# Sequence Replacements in a Three-Helix Minibinder against the Lipoprotein LpqH

## The target and its site

The target is LpqH from *Corynebacterium*, a lipoprotein; the chain used here may be one domain of it. The binder is a minibinder of three helices. Both the structures and the binding outcomes discussed below are computed, not measured at the bench.

Target sequence: MTTSTFTRIIATGIALSCALSGCTKQEATGNQEEASQATASAIPHNATQQQESTGSAYLNGYQILPAGTHAVCSTFGETRTVIIGDMPSKNAASFIMDGRGVRALSIADAEDSVEFTEYTVPVQVTHENGILTVSGQAEGTRMLSGKSQLLPMTFVVSVACP

Starting binder sequence: MSEEEEIKEYQLKLYEKVLEILEEELKETDDPKIKEKIKEVYKIFEKLKNKGSNVSPKILKMHLKEYLKEVKKN

Predicted structure:
């Protein structure tokens, strides 16, 4: 059921077959990355950069990922992706951010989840002493006894990323 | 069977799909510089899979798209 959904979503969203040439190849942006040739941060991650780190997360004021939880920070271009938590735990947090802000975020525990994409939720971002923290409030989904309920939820996600 | 095993199986299938997409990109790309960059991206996702990193499908998909966009920029 839900597991099967993964396959269809991947096929439609990431299918780099012909049709999408758009956002994944170049059409999407006209792809002015020459401007980034201005030695912005693009050069430093000339390489894909992926490092292991630690982080933590709070959902609705409860710490769902304790301090020291394994995390991975990836940087490519202006984009940073952070993933905190490991299989098979239901508790996890991840986000993508760039120069515009937090593009997408997902955080969940056994009953509650928040997920948004495309900068649709205002998020506070601080990056001090090597700790990147993103926090905010968004509509989330609570699943109890097979029923879902939409309600506002708060989140705080912290990770030690450069 | 168990909920934990289902979560793990689901997550591993997500990663396997990403790796398949990257293998297809390698086949469709003739430029050796781009091929090398795609191989680097493959290793990044393979490492995430091997570490067992738990990531939502949407975040994983966007993560892959950003890497492929950057690989093809030059």
């Amino acid at each position: 059921m839900t597991t099967s959904t993964f396959t269809r979503i991947i096929a439609t969203g990431i299918a780099l077959s012909c049709a999408l040439s758009g956002c994944t190849k170049q059409e999407a942006t006209g792809n002015q990355e020459e401007a980034s040739q201005a030695t912005a941060s693009a050069i430093p991650h000339n390489a894909t950069q992926q490092q292991e780190s630690t982080g933590s997360a709070y959902l609705n004021g409860y710490q769902i990922l304790p301090a020291g939880t394994h995390a991975v920070c990836s940087t490519f271009g202006e984009t940073r992706t952070v993933i905190i938590g490991d299989m098979p735990s239901k508790n996890a947090a991840s986000f993508i951010m760039d120069g515009r802000g937090v593009r997408a975020l997902s955080i969940a525990d056994a009953e509650d989840s928040v997920e948004f994409t495309e900068y649709t939720v205002p998020v506070q971002v601080t990056h001090e002493n090597g700790i990147l923290t993103v926090s905010g409030q968004a509509e989330g989904t609570r699943m109890l006894s097979g029923k879902s309920q939409l309600l506002p939820m708060t989140f705080v996600v912290s990770v030690a990323c450069p | 069977m168990s909920e934990e095993e289902e979560i793990k199986e689901y997550q591993l299938k997500l990663y396997e799909k990403v790796l398949e997409i990257l293998e297809e990109e390698l086949k469709e790309t003739d430029d050796p510089k781009i091929k090398e960059k795609i191989k680097e991206v493959y290793k990044i996702f393979e490492k995430l899979k091997n570490k067992g990193s738990n990531v939502s499908p949407k975040i994983l998909k966007m993560h892959l798209k950003e890497y492929l966009k950057e690989v093809k920029k030059n």

The site on the target is mostly the face of a β-sheet, edged by loops. Threonine and serine side chains give much of it a polar but uncharged surface, interrupted by nonpolar patches at Val72, Ile83, Ile96 and Leu105 and by the exposed ring of Phe76. Charge is concentrated at Glu52, Lys90, Arg103 and Glu115.

In the starting design, helix 1 of the binder lies over the target loop containing Met87, Pro88 and Lys90. Helix 2 runs beside the strands bearing Thr48, Gln50 and Glu52. The loop after it reaches Gly85 and Asp86, and helix 3 crosses the strands from Arg103 to Phe76. This design is the first baseline.

## Ser56Glu and Lys61Arg

The first candidate changes the loop before helix 3 and helix 3 itself. Ser56 of the binder hydrogen-bonds to the target's Glu115, while Lys61 has no steady partner on the target. Ser56Glu introduces a negative charge; Lys61Arg preserves a positive one.

The pair is strongly disfavored by the calculation, and the baseline stands. The binder can no longer be placed reliably, so no new contacts can be read. A likely reason is repulsion between Glu56 and the target's Glu115, both acidic.

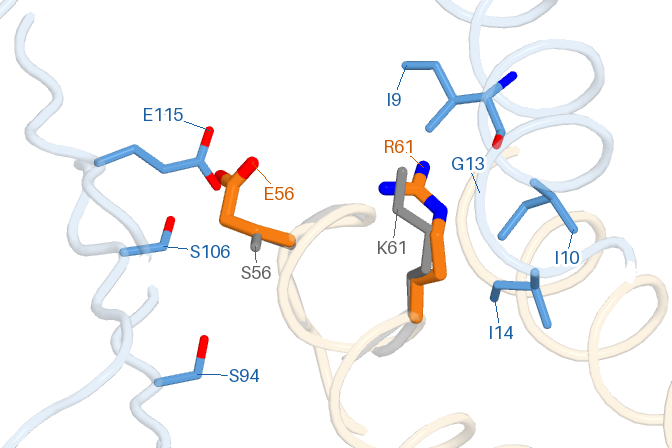
Ser56Glu and Lys61Arg near target residues Ser94, Ser106 and Glu115, with the old side chains gray, the new ones orange and the target blue. The close-ups each come from a single predicted structure, whose polar contacts are dashed; some don't hold up in repeat predictions, and the text doesn't count them.

## Tyr10Phe, Leu48Ile and Leu68Tyr

Of these three binder positions, only Leu48 in helix 2 has steady contacts, with the target's Gln50, Val72 and Ile83. Tyr10 and Leu68 have none. Tyr10Phe removes a hydroxyl, Leu48Ile changes the shape of a nonpolar side chain, and Leu68Tyr adds a polar aromatic one.

The calculation predicts much weaker binding, leaving the baseline as it was. No dependable placement emerges, and the earlier contacts do not explain the size of the loss or show which replacement causes it.

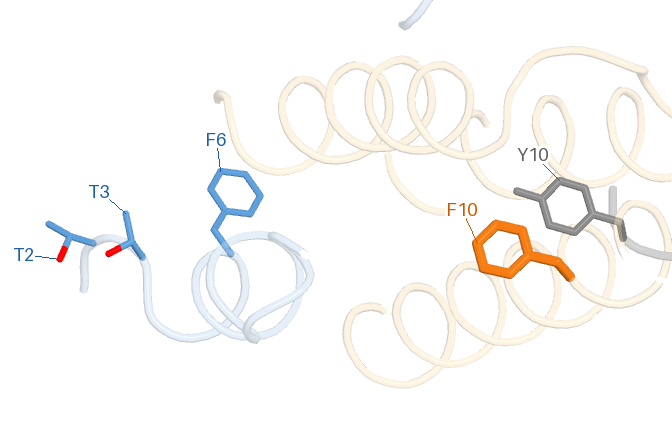
Tyr10Phe near target residues Thr2, Thr3 and Phe6.

## Lys13Arg, Glu40Asp and Ser53Asp

Lys13Arg and Glu40Asp both conserve charge. Lys13 has no steady target contact, and Glu40 only grazes the target's Thr48. Ser53Asp is the bolder change: this loop residue sits at the margin of a pocket formed by the target's His70, Val72, Ile83, Gly85, Asp86 and Met87.

This candidate is expected to be a far weaker binder and is not carried forward. Its position on the target is too uncertain to interpret. Asp53 may be the main difficulty, since it brings a negative charge close to the target's Asp86 and nonpolar side chains, but the three replacements are not separated.

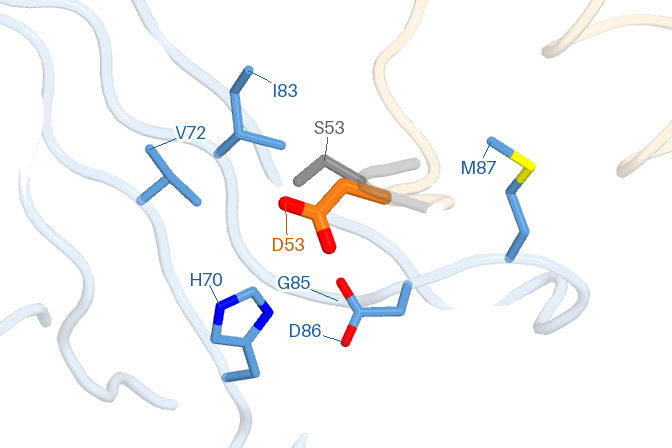
Ser53Asp near target residues His70, Val72, Ile83, Gly85, Asp86 and Met87.

## Lys58Asp and Tyr67Leu

Both positions are in helix 3 of the binder. Lys58 lies against the target's Glu115, and Tyr67 rests on the target's Thr48 and Phe76. Lys58Asp reverses a charge; Tyr67Leu exchanges an aromatic ring for a smaller aliphatic group.

Together they are predicted to be very harmful, so the baseline is retained. The model offers no trustworthy new interface. Asp58 would probably repel the target's Glu115, although the loss of the Tyr67 ring could contribute as well.

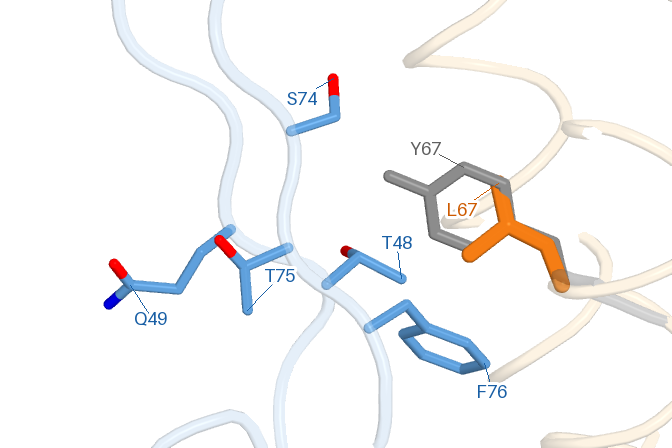
Tyr67Leu near target residues Thr48, Gln49, Ser74, Thr75 and Phe76.

## Gln11Val and Met62Gln

Gln11, in helix 1, touches the target's Met87. Met62, in helix 3, covers the target's Ile96, Arg103, Ala104 and Thr117. One replacement makes a polar side chain nonpolar, and the other does the reverse.

The calculation disfavors this exchange by a wide margin, and the previous baseline remains in use. New contacts cannot be assigned. Gln62 may suit the nonpolar Ile96 and Ala104 of the target less well than methionine, but Gln11Val is not tested separately.

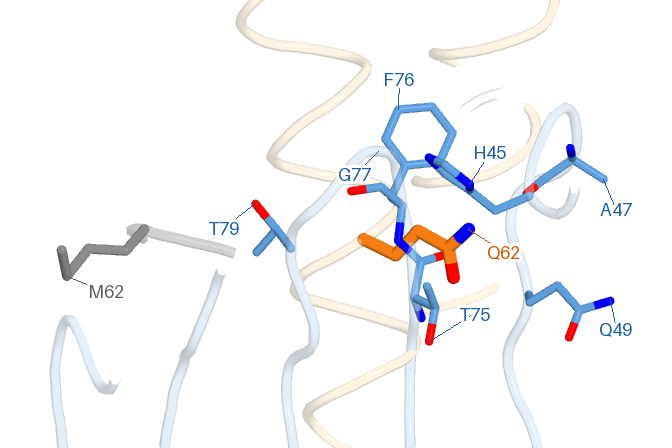
Met62Gln, with target residues including Thr75, Phe76, Gly77 and Thr79 drawn.

## Leu14Gln, Lys61Tyr and Lys73Glu

Leu14 of helix 1 contacts the target's Phe6 and Ile10, which lie outside the main site. Neither Lys61 nor Lys73 has a steady partner. The replacements put a polar group at 14, an aromatic one at 61 and a negative charge at 73.

A much weaker binder is expected, and the baseline does not change. The pose is again unresolved. One plausible contribution is the poor match between polar Gln14 and the target's nonpolar Phe6 and Ile10.

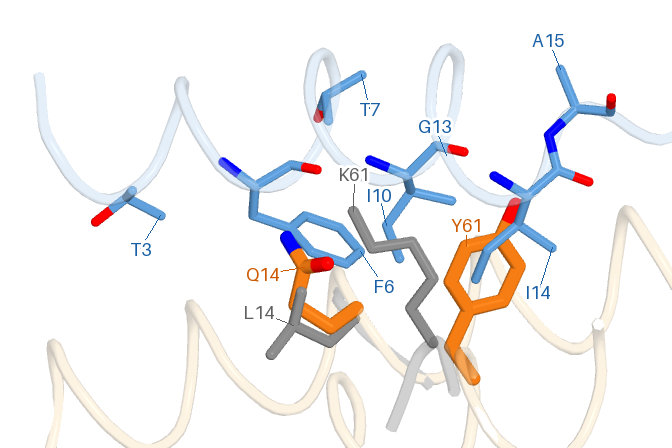
Lys61Tyr and Leu14Gln near target residues Phe6, Ile10 and Ile14's neighbors Gly13 and Ala15.

## Leu12Ala, Lys17Phe and Glu66Lys

Leu12 contacts the target's Met87, and Lys17 touches nothing steadily. Glu66, in helix 3, hydrogen-bonds to the target's Thr79 and forms a salt bridge with its Arg103. Leu12Ala trims a side chain, Lys17Phe exposes a nonpolar ring, and Glu66Lys reverses a charge.

Binding is predicted to weaken greatly, and the candidate is set aside. No settled interface is available for comparison. The likeliest problem is Lys66, which would face the target's Arg103 with a like charge, though the other two changes may also matter.

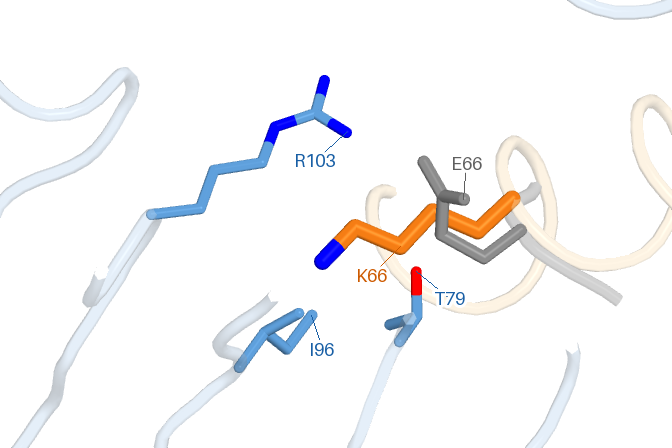
Glu66Lys near target residues Thr79, Ile96 and Arg103.

## Ile59Leu

Ile59 is central to helix 3 of the binder, against the target's Ser94, Ile96, Ala104 and Leu105. Ile59Leu keeps the side chain nonpolar and similar in size, but alters its branching.

Taken alone, the replacement is disfavored by the calculation, plainly though not drastically. The baseline keeps Ile59. Leu59 retains all the old contacts and adds the target's Ser106, while the binder shifts and His63 reaches Ile96. These contacts do not explain the poorer result.

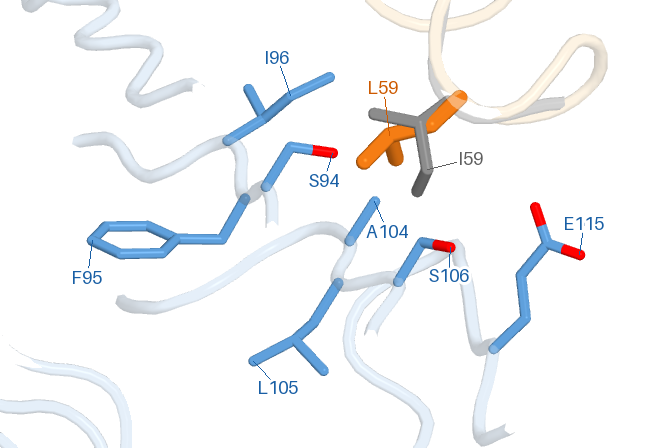
Ile59Leu near target residues Ser94, Ile96, Ala104, Leu105 and Ser106.

## Val55Ile

Val55 occupies the loop leading into helix 3 and meets the target's Ile83. Val55Ile extends this nonpolar side chain by one carbon.

The single replacement is predicted to strengthen binding, a clear gain, and Ile55 enters the baseline. It still meets the target's Ile83, although the pose moves and the binder's Ile44 loses Thr48. The larger side chain probably offers more nonpolar surface to Ile83.

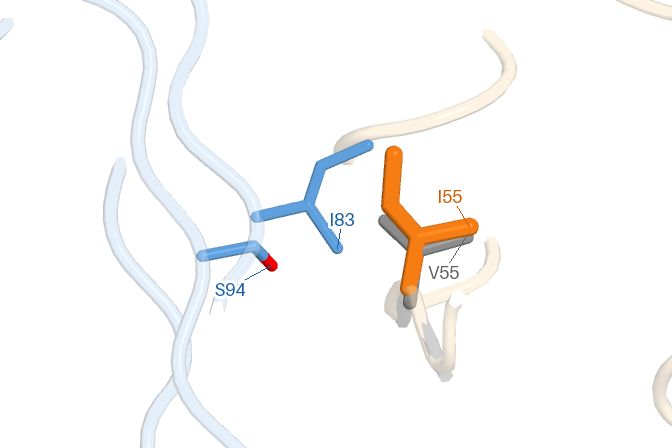
Val55Ile near target residues Ile83 and Ser94.

## Glu40Gln and Met62Phe

In the current baseline, Glu40 of helix 2 has no steady target contact, and Met62 touches the target's Ile96, Ala104 and Thr117. Glu40Gln removes a charge. Met62Phe replaces a flexible side chain with a rigid ring.

The calculation expects a far weaker binder, so neither replacement is kept. Gln40 does gain a hydrogen bond to the target's Thr48, but Phe62 leaves Ile96 and Ala104 for Arg103 and Glu118. That ring may be poorly suited to the charged Glu118.

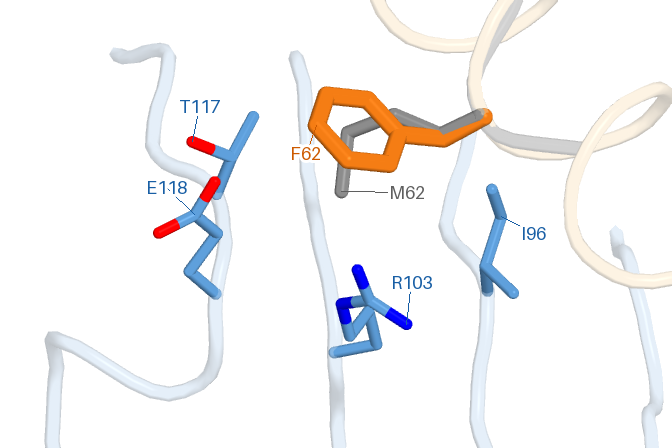
Met62Phe near target residues Ile96, Arg103, Thr117 and Glu118.

## Lys39Gln and Tyr67Phe

Lys39 makes no steady contact, while Tyr67 rests on the target's Phe76. Lys39Gln removes a positive charge, and Tyr67Phe removes only the hydroxyl of tyrosine.

This pair is predicted to be harmful to a clear degree, and the baseline is unaltered. Phe67 still meets the target's Phe76, and Gln39 remains without a partner. The listed contacts therefore give no explanation, and the two effects cannot be separated.

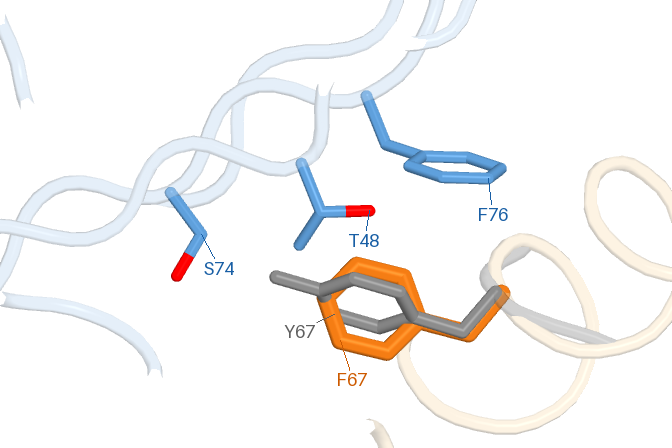
Tyr67Phe near target residues Thr48, Ser74 and Phe76.

## Glu40Gln, Ile59Leu and Met62Phe

This candidate joins three replacements already described. In the baseline, Glu40 is without a steady partner, Ile59 covers the target's Ser94, Phe95, Ile96, Ala104 and Leu105, and Met62 covers its Ile96, Ala104 and Thr117.

The combination is expected to be a weaker binder, and the baseline holds. Gln40 now touches the target's Phe76, and Leu59 gives up Phe95 and Ile96 but gains Ser106. Phe62 keeps its former partners and adds Arg103 and Glu118. As before, a nonpolar ring beside charged Glu118 is a possible weakness.

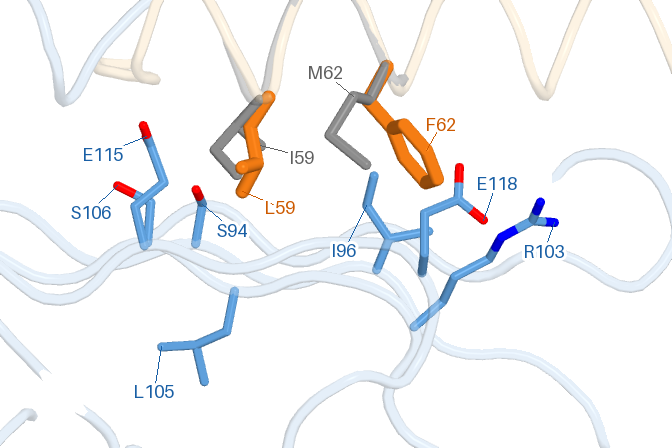
Ile59Leu and Met62Phe near target residues Ser94, Ile96, Arg103, Ser106 and Glu118.

## Asn54Tyr

Asn54 is in the binder loop that follows helix 2. Its backbone hydrogen-bonds to the backbone of the target's Gly85, its side chain to the backbone of Ser89, and it also touches Asp86 and Ala92. Asn54Tyr introduces a much larger aromatic side chain.

By itself, the change is disfavored by the calculation, and Asn54 stays in the baseline. Tyr54 preserves the link to Gly85 and the contacts with Asp86 and Ala92, but loses the hydrogen bond to Ser89. That loss may account for part of the penalty.

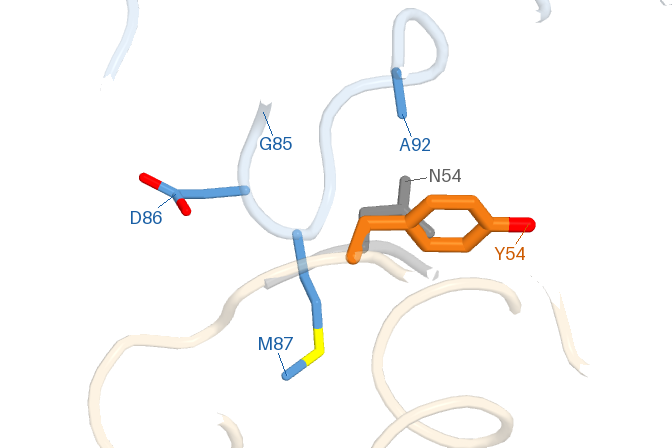
Asn54Tyr near target residues Gly85, Asp86, Met87 and Ala92.

## Met62Phe

Here the replacement at 62 stands alone. The baseline Met62 touches the target's Ile96, Ala104 and Thr117.

Binding is predicted to weaken plainly, so methionine remains. Phe62 moves to the target's Arg103, Thr117 and Glu118. Helix 2 gains contacts, including a hydrogen bond from Glu40 to Thr48, yet these do not compensate. The ring's approach to charged Glu118 is again a reasonable suspect.

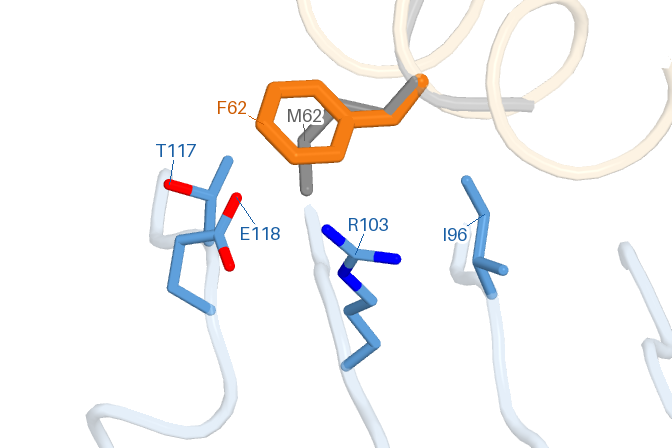
Met62Phe alone, near target residues Ile96, Arg103, Thr117 and Glu118.

## Ile59Leu and His63Gln

Ile59 covers the target's Ser94, Phe95, Ile96, Ala104 and Leu105. One turn further along helix 3, His63 touches the target's Thr81 and hydrogen-bonds to it. Ile59Leu is paired here with His63Gln, which substitutes an uncharged polar chain for the imidazole ring.

The pair is strongly favored by the calculation, and both replacements join the baseline. Leu59 keeps its partners and adds the target's Ser106 and Glu115. Gln63 still touches Thr81 but without the hydrogen bond. Helix 2 also settles differently, with Glu40 bonding to Thr48 and Val41 meeting Phe76. No single contact identifies the cause, and His63Gln is never isolated.

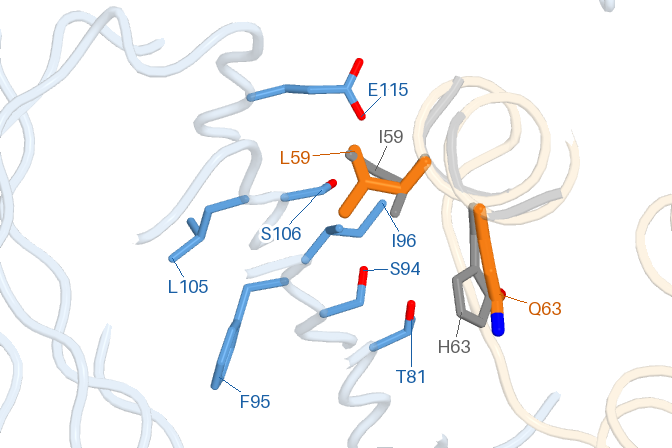
Ile59Leu and His63Gln near target residues Thr81, Ser94, Ile96, Ser106 and Glu115.

## Glu40Gln, Val41Ala and Asn54Tyr

Glu40 now hydrogen-bonds to the target's Thr48, and Val41 touches its Phe76. Asn54 holds Gly85 and Ser89 through hydrogen bonds and touches Asp86, Met87 and Ala92. The replacements neutralize a charge, shorten a nonpolar side chain and bring tyrosine to 54.

Together they are predicted to be helpful, a clear gain, and all three are adopted. Gln40 keeps its hydrogen bond and also lies against Thr48; Ala41 still reaches Phe76. Tyr54 again loses the bond to Ser89 but keeps its other contacts. Gln40 may help by pairing with neutral Thr48 without carrying a charge, but the three contributions remain unresolved.

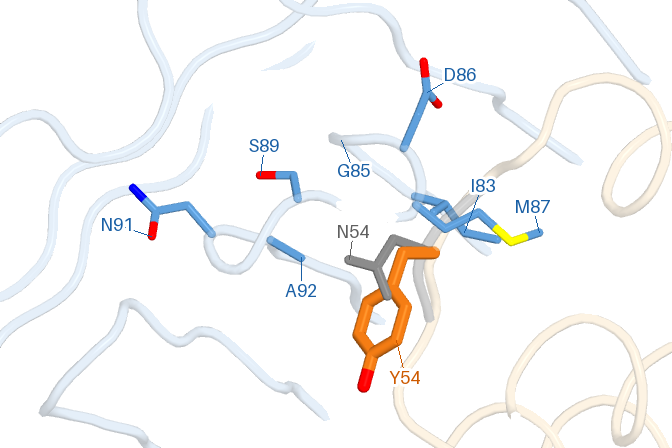
Asn54Tyr near target residues Gly85, Asp86, Met87, Ser89 and Ala92.

## The final design

The last baseline is the best design overall. It differs from the start by Glu40Gln, Val41Ala, Asn54Tyr, Val55Ile, Ile59Leu and His63Gln, and is predicted to bind far more strongly.

Final binder sequence: MSEEEEIKEYQLKLYEKVLEILEEELKETDDPKIKEKIKQAYKIFEKLKNKGSYISPKLLKMQLKEYLKEVKKN

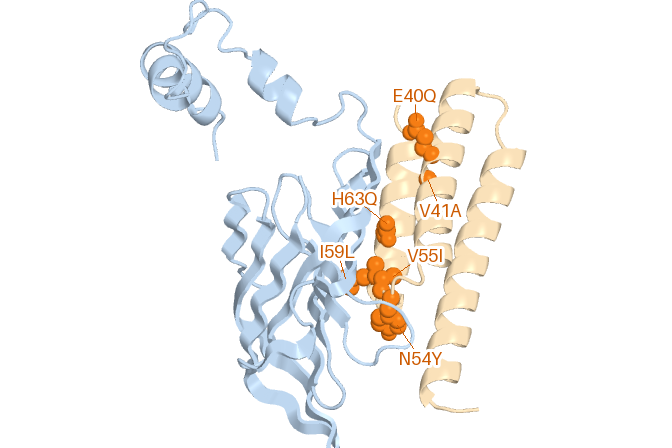
The whole final complex, with the target pale blue, the binder pale orange and the side chains that differ from the start shown as orange spheres.

## What this target wants from a binder

The predictions favor a binder whose helix 3 carries a nonpolar center flanked by matched charges. At 59, leucine covers the target's Ile96, Ala104 and Leu105, but its benefit appears only alongside His63Gln in the Ile55 background; alone in the starting design it is disfavored. At 62, flexible methionine is preferred to phenylalanine, which is disfavored alone and in both combinations tried. Tyrosine at 67 is the safer choice beside the target's Phe76, though neither alternative is tested alone.

Charge should complement the target. Glu66 pairs with Arg103, Lys51 with Glu52 and Glu3 with Lys90, while Lys58 lies against Glu115. The candidates that put acid at 56 or 58, or a base at 66, all fare much worse, although always in company with other changes.

In the connecting loop, isoleucine at 55 is the clearest single lesson: a larger nonpolar side chain suits the target's Ile83. Position 53 seems best left small and uncharged. Tyrosine at 54 depends on context, being disfavored alone but accepted with Gln40 and Ala41. Helix 2 needs a polar side chain at 40 for Thr48 and a small nonpolar one at 41 for Phe76; glutamine at 40 succeeds only in that last combination and does not rescue Phe62.

Above all, the predictions advise against like charges facing each other, polar groups set against nonpolar patches, and the assumption that more contacts mean stronger binding.